The target, a DUF306 domain-containing protein from Chitinophaga: MKRMFVMGCLLAAVSTWTACSHSKSATGATSNATSENPSLLYDKDWRLVSMQGELVDTAGMHRIPAIRFGKSDHRVSGNGGCNGMGGTFTVTGDKLHFSPLISTKMACPNLDVENKYFKLLDQATRFEVSEGRLELFNDSGSILLFANP

The starting binder, a nanobody: DVQLVESGGGSVQAGGSLRLSCAASGKTSSAFMMGWFRQAPGKEREGVAAGFTFVDETYYADSVKGRFTVSLDNAENTVYLQMNSLKPEDTALYYCAAHYFDSSDYDSPKHKDYWGQGTQVTVSS

Predicted complex (target, then binder):
């Protein structure tokens, strides 16, 4: 009988028939090693993934919006797709505070993503970080999600 | 206080090149960000090119990408603008700008912005 398997995948199988049945662990351990190692925040290029739960469309962008936190100089820098921005920051536990951020203020044809991104950055008060994942929060909840590829 | 002195402006035919420079004096610490703005007659001032002094990142207005190159010499507190393939619409007064942060208070940082007096660039057809 044919039955297919679920996506089953897999046989690729021989070694694994249900390889996919083991998608793996969806053990939550992978997604929430957050904050156990706050040092993961520093000196990495964090690329923007979503704003307030909506994926950012980066197709066609010459530069993916991003942020970096300098451990030794306490300087933050990044870009919103067209303009660079930067300032200083402090971290205490999971709390995050930015100086007023300044930007390069270049004229570009489409600044909607950048303007929203910079506005949300200005609201950040807390962060959670784990391997490859950074999330920023304001007082109302999650505002920005980043990946470090 | 900080003084910004621009040089390198002048007149050139379309397709030509100019190189602007701007040295910051009066402070030995580096600026946080340095860059160039321009203002054509009857128009608002607009950003042209800028960079941070602590990372190798530079930013350009779309109208100048591929033609202009900004570079920073942190040891001399100097920013340059190489302008190639100049067009009549590049005619403007070009201002150097530098942004400093007060490094003594990370929780309530203050910043100061400094501007040069401008150098004229005129591109004739």
């Amino acid at each position: 009988m044919k039955r297919m398997f679920v996506m089953g995948c897999l046989l690729a199988a021989v070694s694994t028939w249900t390889a996919c049945s083991h998608s793996k662990s969806a053990t939550g351990a992978t997604s929430n090693a957050t904050s156990e190692n706050p040092s993961l925040l520093y000196d990495k290029d964090w690329r923007l993934v979503s704003m307030q739960g909506e994926l950012v469309d980066t197709a066609g962008m010459h530069r993916i919006p991003a942020i970096r936190f300098g451990k030794s100089d306490h300087r933050v820098s990044g870009n919103g797709g067209c303009n660079g921005m930067g300032g200083t920051f402090t971290v205490t536990g999971d709390k995050l505070h930015f100086s007023p951020l300044i930007s390069t203020k270049m004229a570009c044809p489409n600044l909607d993503v950048e303007n929203k991104y910079f506005k949300l950055l200005d609201q950040a008060t807390r962060f959670e970080v784990s391997e490859g994942r950074l999330e920023l929060f304001n007082d109302s909840g999650s505002i920005l999600l980043f990946a470090n590829p | 206080d900080v003084q910004l002195v621009e040089s390198g402006g002048g007149s050139v035919q379309a397709g030509g090149s100019l190189r602007l420079s701007c040295a910051a004096s009066g402070k030995t610490s580096s600026a946080f960000m340095m860059g160039w703005f321009r203002q054509a007659p009857g128009k608002e001032r607009e950003g042209v090119a800028a960079g941070f002094t602590f990372v190798d990142e530079t930013y350009y207005a779309d109208s100048v990408k591929g033609r202009f190159t900004v570079s920073l010499d942190n040891a001399e507190n100097t920013v340059y603008l190489q302008m190639n393939s100049l067009k009549p619409e590049d005619t403007a007064l070009y201002y150097c700008a530098a942004h400093y942060f007060d490094s003594s208070d990370y929780d309530s940082p203050k910043h100061k912005d400094y501007w040069g007096q401008g150098t004229q660039v005129t591109v004739s057809s």

The site combined target strands, bearing Arg75, Ser77 and the glycine-rich stretch from Gly84 to Gly87, with loops bearing Arg63, Ile102 and Thr104. The binder's CDR1 and CDR3 loops converged on target Ile102, while CDR2 lay across the strands and reached target Arg63. All structures and outcomes here were predicted rather than measured, and real binding may differ.

Every edit was to the binder, and each variant was compared with the baseline, the best design up to that point. Residues are numbered sequentially along each chain, not by an antibody scheme.

## Variant 1: Lys112Thr

The Lys112Thr variant's predicted affinity sank below the baseline. Neither side chain at this CDR3 position held a steady target contact. Elsewhere, binder Tyr59 lost its hydrogen bond to target Arg63, and binder Lys65 gained one to target His62, an exchange that did not clearly explain the decline.

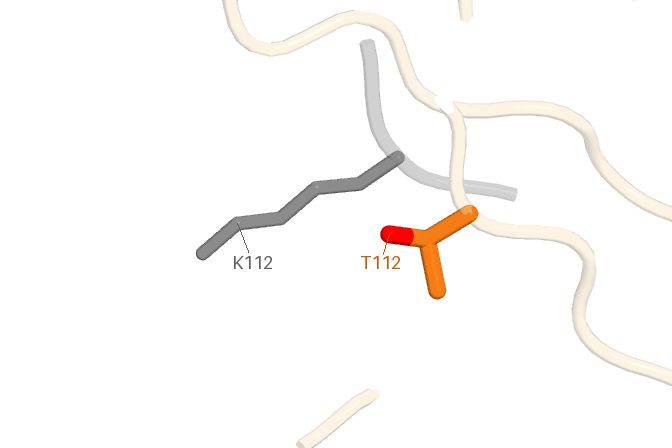
Lys112Thr, with the old side chain gray and the new one orange; target residues, blue in these close-ups, are here too distant to be drawn. In every panel, a dashed line is a polar contact in that particular model; the discussion ignores those that don't recur across predictions.

## Variant 2: Glu57Thr/His99Arg

This variant's modelled grip was far looser than the baseline's, and it could not be placed reliably on the target. Binder Glu57 had formed a salt bridge with target Arg63, and binder His99 had rested against target Ile102. Removing the ion pair or setting a charge beside a hydrophobic residue could each have been costly.

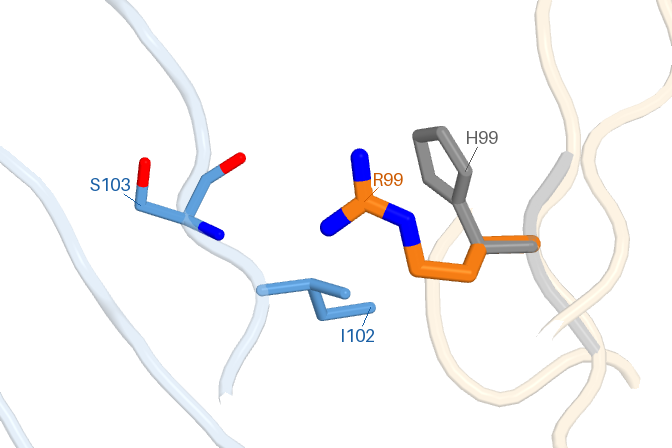
His99Arg near target Ile102 and Ser103, with the variant laid onto the earlier pose.

## Variant 3: Tyr59Asp/Tyr106Asp/Asp107Glu

With these edits on the binder, computed affinity roughly matched the baseline. In CDR2, Asp59 replaced tyrosine's hydrogen bond to target Arg63 with a salt bridge, and hydrogen-bonded to target Thr104 and the Gly84 backbone. However, binder Thr58 lost its backbone hydrogen bond to that arginine. In CDR3, position 106 gave up target His74, and Glu107 found no lasting partner.

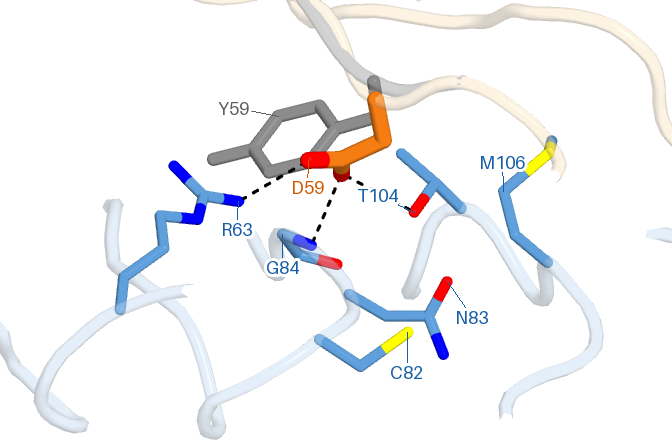
Tyr59Asp among target Arg63, Asn83, Gly84 and Thr104, with the old binder laid onto the new pose.

## Variant 4: Pro109Ala

With Pro109Ala, the binder was predicted to bind about as tightly as before. The CDR3 proline had leaned on target Ser99, whereas alanine made no steady contact, suggesting that this packing contributed little.

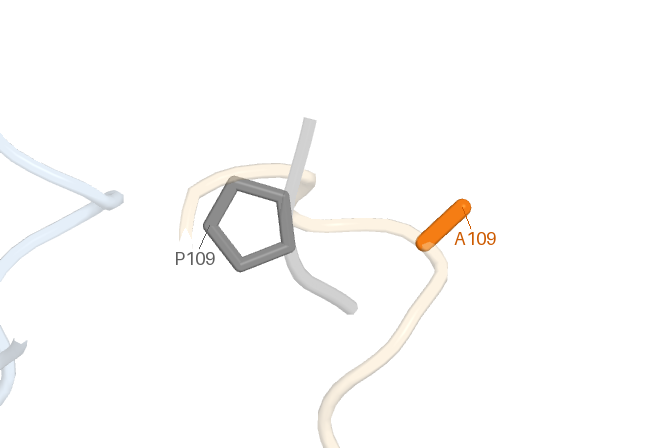
Pro109Ala, with the old binder laid onto the new pose and no target residue near enough to draw.

## Variant 5: Tyr59Asp

The Tyr59Asp variant's expected affinity stayed about level with the baseline. Alone, the aspartate again paired with target Arg63 and hydrogen-bonded to target Gly84 and Thr104. These polar gains plausibly offset the loss of the aromatic ring and of binder Thr58's hydrogen bond. The starting design remained the baseline.

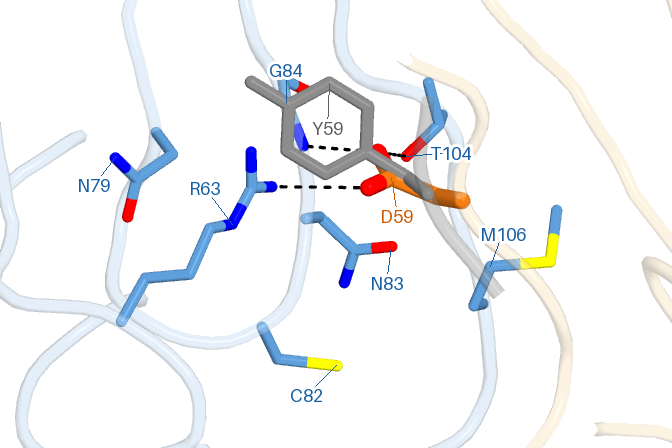
Tyr59Asp beside target Arg63, Asn79, Asn83, Gly84 and Thr104.

## Variant 6: Thr53Ser/Asp107Lys

This variant's predicted grip was much looser than before. Binder Thr53 had only grazed target Arg75, and binder Asp107 had brushed target Thr90 and His97. Neither replacement kept a steady contact. Such small losses did not account for so large a decline.

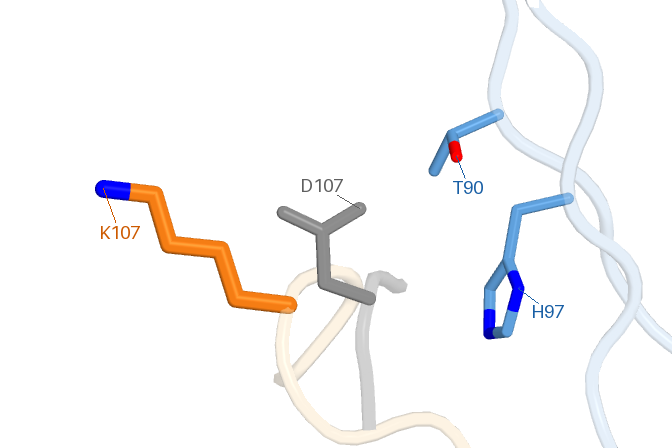
Asp107Lys near target Thr90 and His97.

## Variant 7: Ser103Glu

With Ser103Glu on the binder, computed affinity increased over the baseline. The CDR3 serine had lacked a stable partner, but the longer, negatively charged glutamate formed a salt bridge with target Arg75, the likely source of the gain. Binder Phe37 also settled against target Lys105, while binder Met33 left target Thr104. The edit was carried forward.

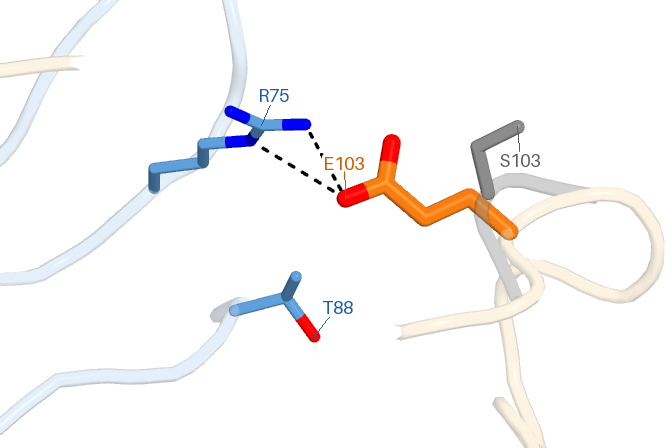
Ser103Glu with target Arg75 and Thr88.

## Variant 8: Met33Ile/Tyr100Gly/Tyr106Arg

With these edits, the binder was predicted to bind more tightly. In CDR1, Met33 had touched only Ile102 of the target, whereas the branched isoleucine covered target Ile102, Ser103 and Thr104. In CDR3, Gly100 skimmed target Ile102, which the tyrosine had not engaged, and Arg106 lost a marginal contact with target His74.

Binder His111 gained a hydrogen bond to the target's Leu101 backbone, binder Phe52 shifted from target Gly86 to Ser77, and binder His99 left target Ile102. A closer fit along this target loop may have helped, although no edit was isolated. All three entered the baseline.

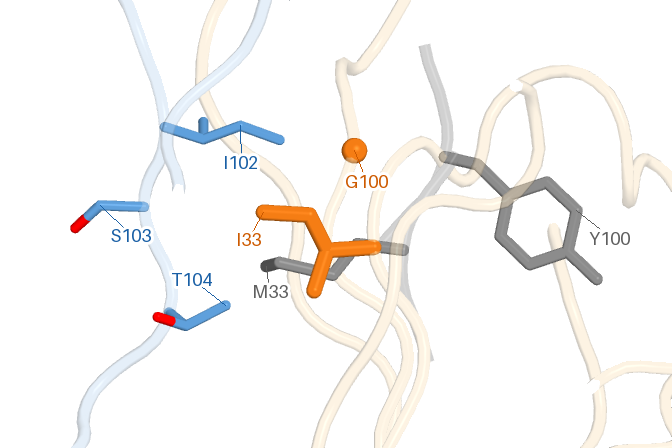
Met33Ile and Tyr100Gly with target Ile102, Ser103 and Thr104.

## Variant 9: Ser29Thr/Phe32Gly

This variant's modelled affinity remained near the baseline. In CDR1, position 29 lost its backbone hydrogen bond to target Arg75. Binder Phe32 had spanned target Arg75, Gly87, Thr88 and Ile102, while glycine scarcely reached the last of these. The contacts left this tolerance unexplained, and neither edit was kept.

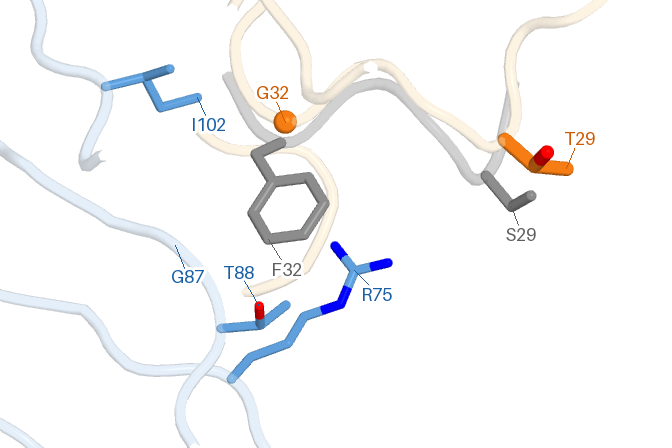
Phe32Gly and Ser29Thr with target Arg75, Gly87, Thr88 and Ile102.

## Variant 10: Phe32Asp/Val55Arg

This variant's computed grip was far looser than the baseline's. Binder Asp32 exchanged most of the ring's packing for a salt bridge with target Arg75. In CDR2, Arg55 hydrogen-bonded to target Ser77, which valine had only brushed, but also pressed against target Arg68. Repulsion between the arginines, or the cost of desolvating aspartate beside target Ile102, may have outweighed the new bonds.

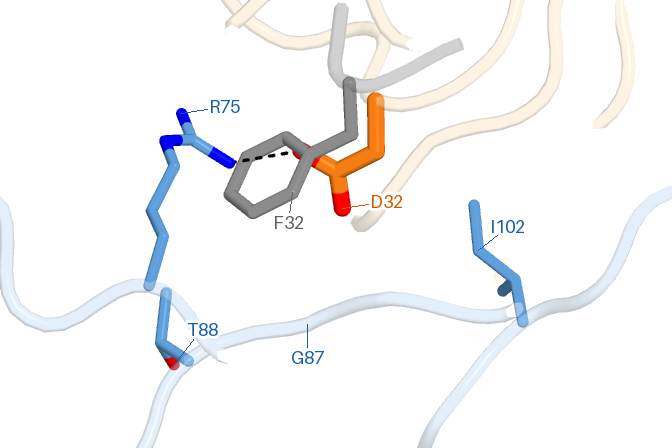
Phe32Asp with target Arg75, Gly87, Thr88 and Ile102.

## Variant 11: Tyr59Arg

With Tyr59Arg on the binder, predicted affinity fell sharply, and no dependable binding arrangement emerged. Tyrosine had nestled among target Arg63, Asn79, Asn83, Gly84 and Thr104. Since aspartate had been tolerated here earlier, a long, positive side chain beside target Arg63 was a likelier cause than the missing ring.

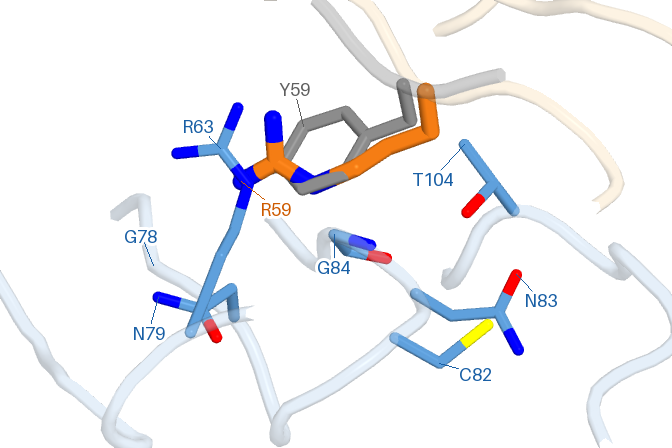
Tyr59Arg among target Arg63, Asn79, Asn83, Gly84 and Thr104.

## Variant 12: Phe32Asp/Phe54Tyr/His111Tyr

With these edits, the binder was expected to bind less tightly. Binder Asp32 again paired with target Arg75 at the expense of packing. Binder Tyr54 gained a hydrogen bond to the target's Gly87 backbone, but both it and binder Phe52 lost target Ser77. Binder Tyr111 abandoned histidine's contacts with target Pro100, Leu101 and Ile102. New packing elsewhere apparently did not compensate.

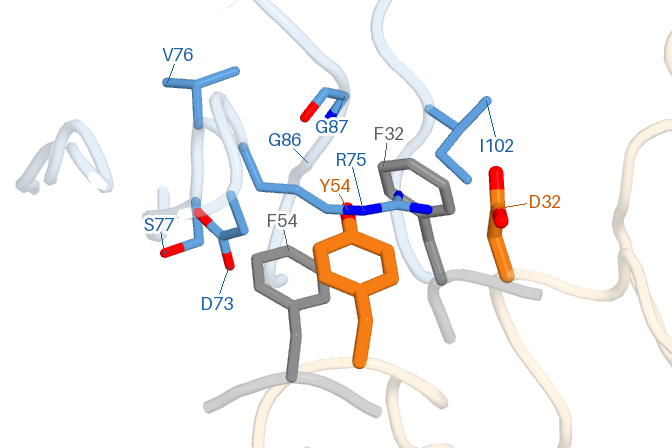
Phe54Tyr and Phe32Asp near target Arg75, Ser77, Gly87 and Ile102.

## Variant 13: Ile33Glu/Pro109Arg

This variant's predicted affinity sank far below the baseline, and its position on the target became uncertain. Binder Ile33 had covered target Ile102 through Thr104, while binder Pro109 had merely grazed target Pro100. A charge in isoleucine's close-packed position was a plausible cause, though the arginine may have contributed.

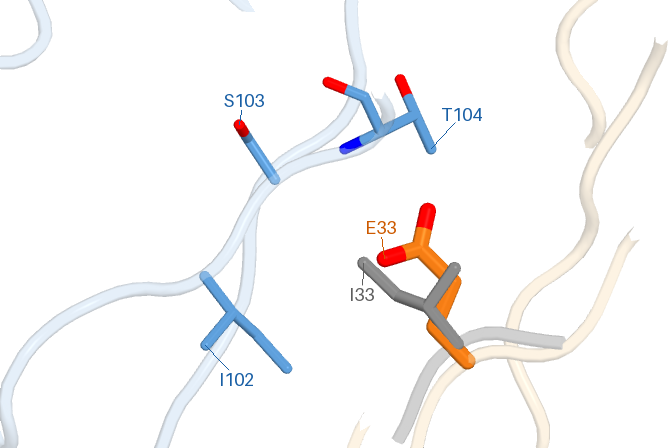
Ile33Glu beside target Ile102, Ser103 and Thr104, with the variant laid onto the earlier pose.

## Variant 14: Gly100Asp

The Gly100Asp variant's modelled grip was much looser than before. Both residues made only glancing contact with target Ile102, and binder Lys65 gained a hydrogen bond to target His62, so the contacts offered no explanation. Because tyrosine had once occupied this position, charge seemed a likelier problem than size.

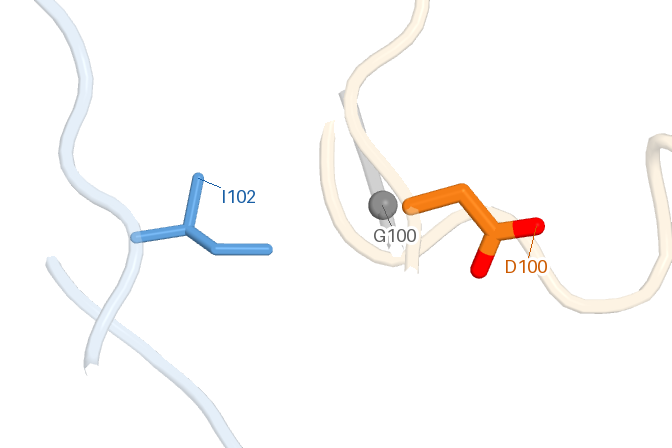
Gly100Asp beside target Ile102.

## Variant 15: Ala31Leu/His111Glu

With this pair on the binder, computed affinity rose above the baseline. In CDR1, Leu31 just reached target Arg75, which alanine had not. In CDR3, Glu111 stayed against target Ile102 but lost histidine's packing with target Pro100 and hydrogen bond to target Leu101. These contacts did not explain the gain or single out either edit. Both were carried forward.

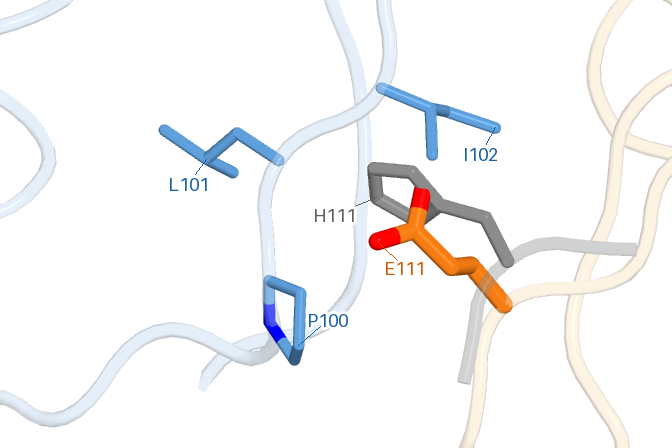
His111Glu with target Pro100, Leu101 and Ile102.

## Variant 16: Lys112Thr

With Lys112Thr on the new baseline, the binder was predicted to bind about as tightly. Once more, neither residue steadily engaged the target. The edit's earlier penalty therefore seemed to depend on the surrounding sequence.

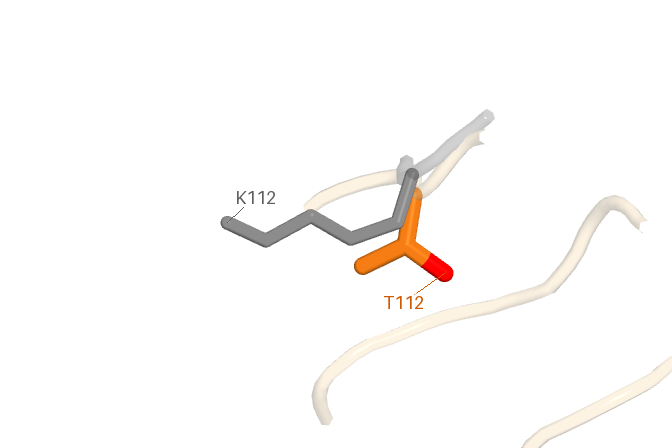
Lys112Thr, with no target residue close enough to draw.

## Variant 17: Lys112Thr/Asp113Tyr

This variant's expected affinity stayed roughly level with the baseline. Neither CDR3 position had a stable target contact before or after, consistent with a peripheral role. The edits were not retained.

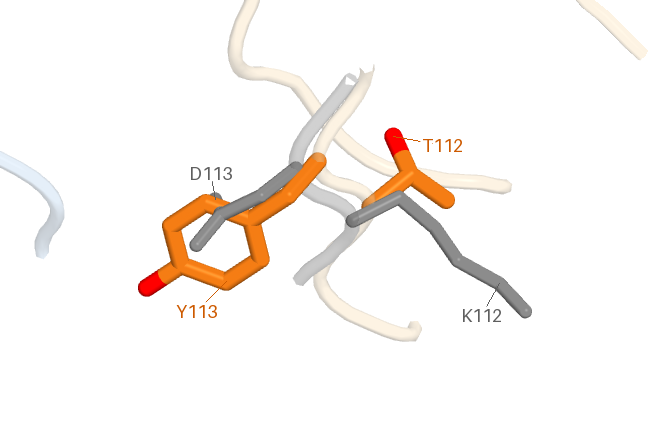
Lys112Thr and Asp113Tyr, with no target residue within drawing range.

## The final design and what the predictions favored

The best design was variant 15, carrying Ala31Leu/Met33Ile/Tyr100Gly/Ser103Glu/Tyr106Arg/His111Glu. Its predicted binding was far stronger than the starting design's, and its interface was modelled with confidence.

Its sequence: DVQLVESGGGSVQAGGSLRLSCAASGKTSSLFIMGWFRQAPGKEREGVAAGFTFVDETYYADSVKGRFTVSLDNAENTVYLQMNSLKPEDTALYYCAAHGFDESDRDSPKEKDYWGQGTQVTVSS

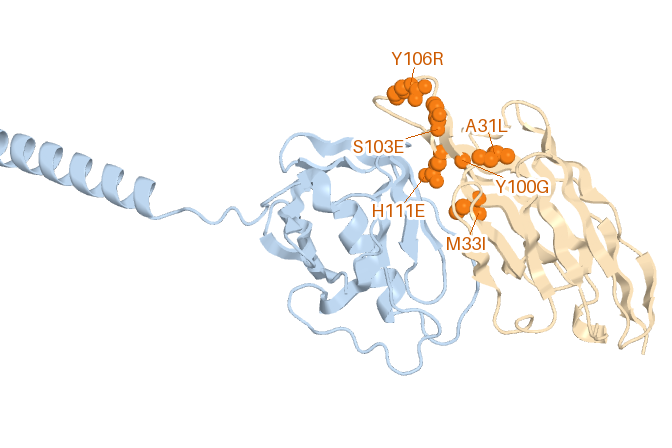
The final complex, with the target pale blue, the binder pale orange and the side chains that differ from the start as orange spheres.

The predictions favored nonpolar packing around target Ile102 and Thr104, supplied by binder Ile33, Ala50 and Phe101, with binder Phe52 and Phe54 lying on the target strands. They also favored acidic partners for the target's arginines. Binder Glu57 paired with target Arg63, and Ser103Glu, the only edit to improve predicted binding alone, initially bridged to target Arg75, although that bridge was not among the final design's main contacts.

Binder position 59 accepted tyrosine or aspartate. Position 32 packed broadly as phenylalanine and tolerated glycine in a paired edit, but both variants with aspartate there fared worse, so a new salt bridge did not guarantee improvement. Binder Leu31 and Glu111 were favored as a pair, for unclear reasons.

The clearest things to avoid on the binder were arginine at 59 and aspartate at 100. Combined edits also cautioned, less directly, against arginine at 55 beside target Arg68, lysine at 107, and charged side chains at 33 or 99 near target Ile102.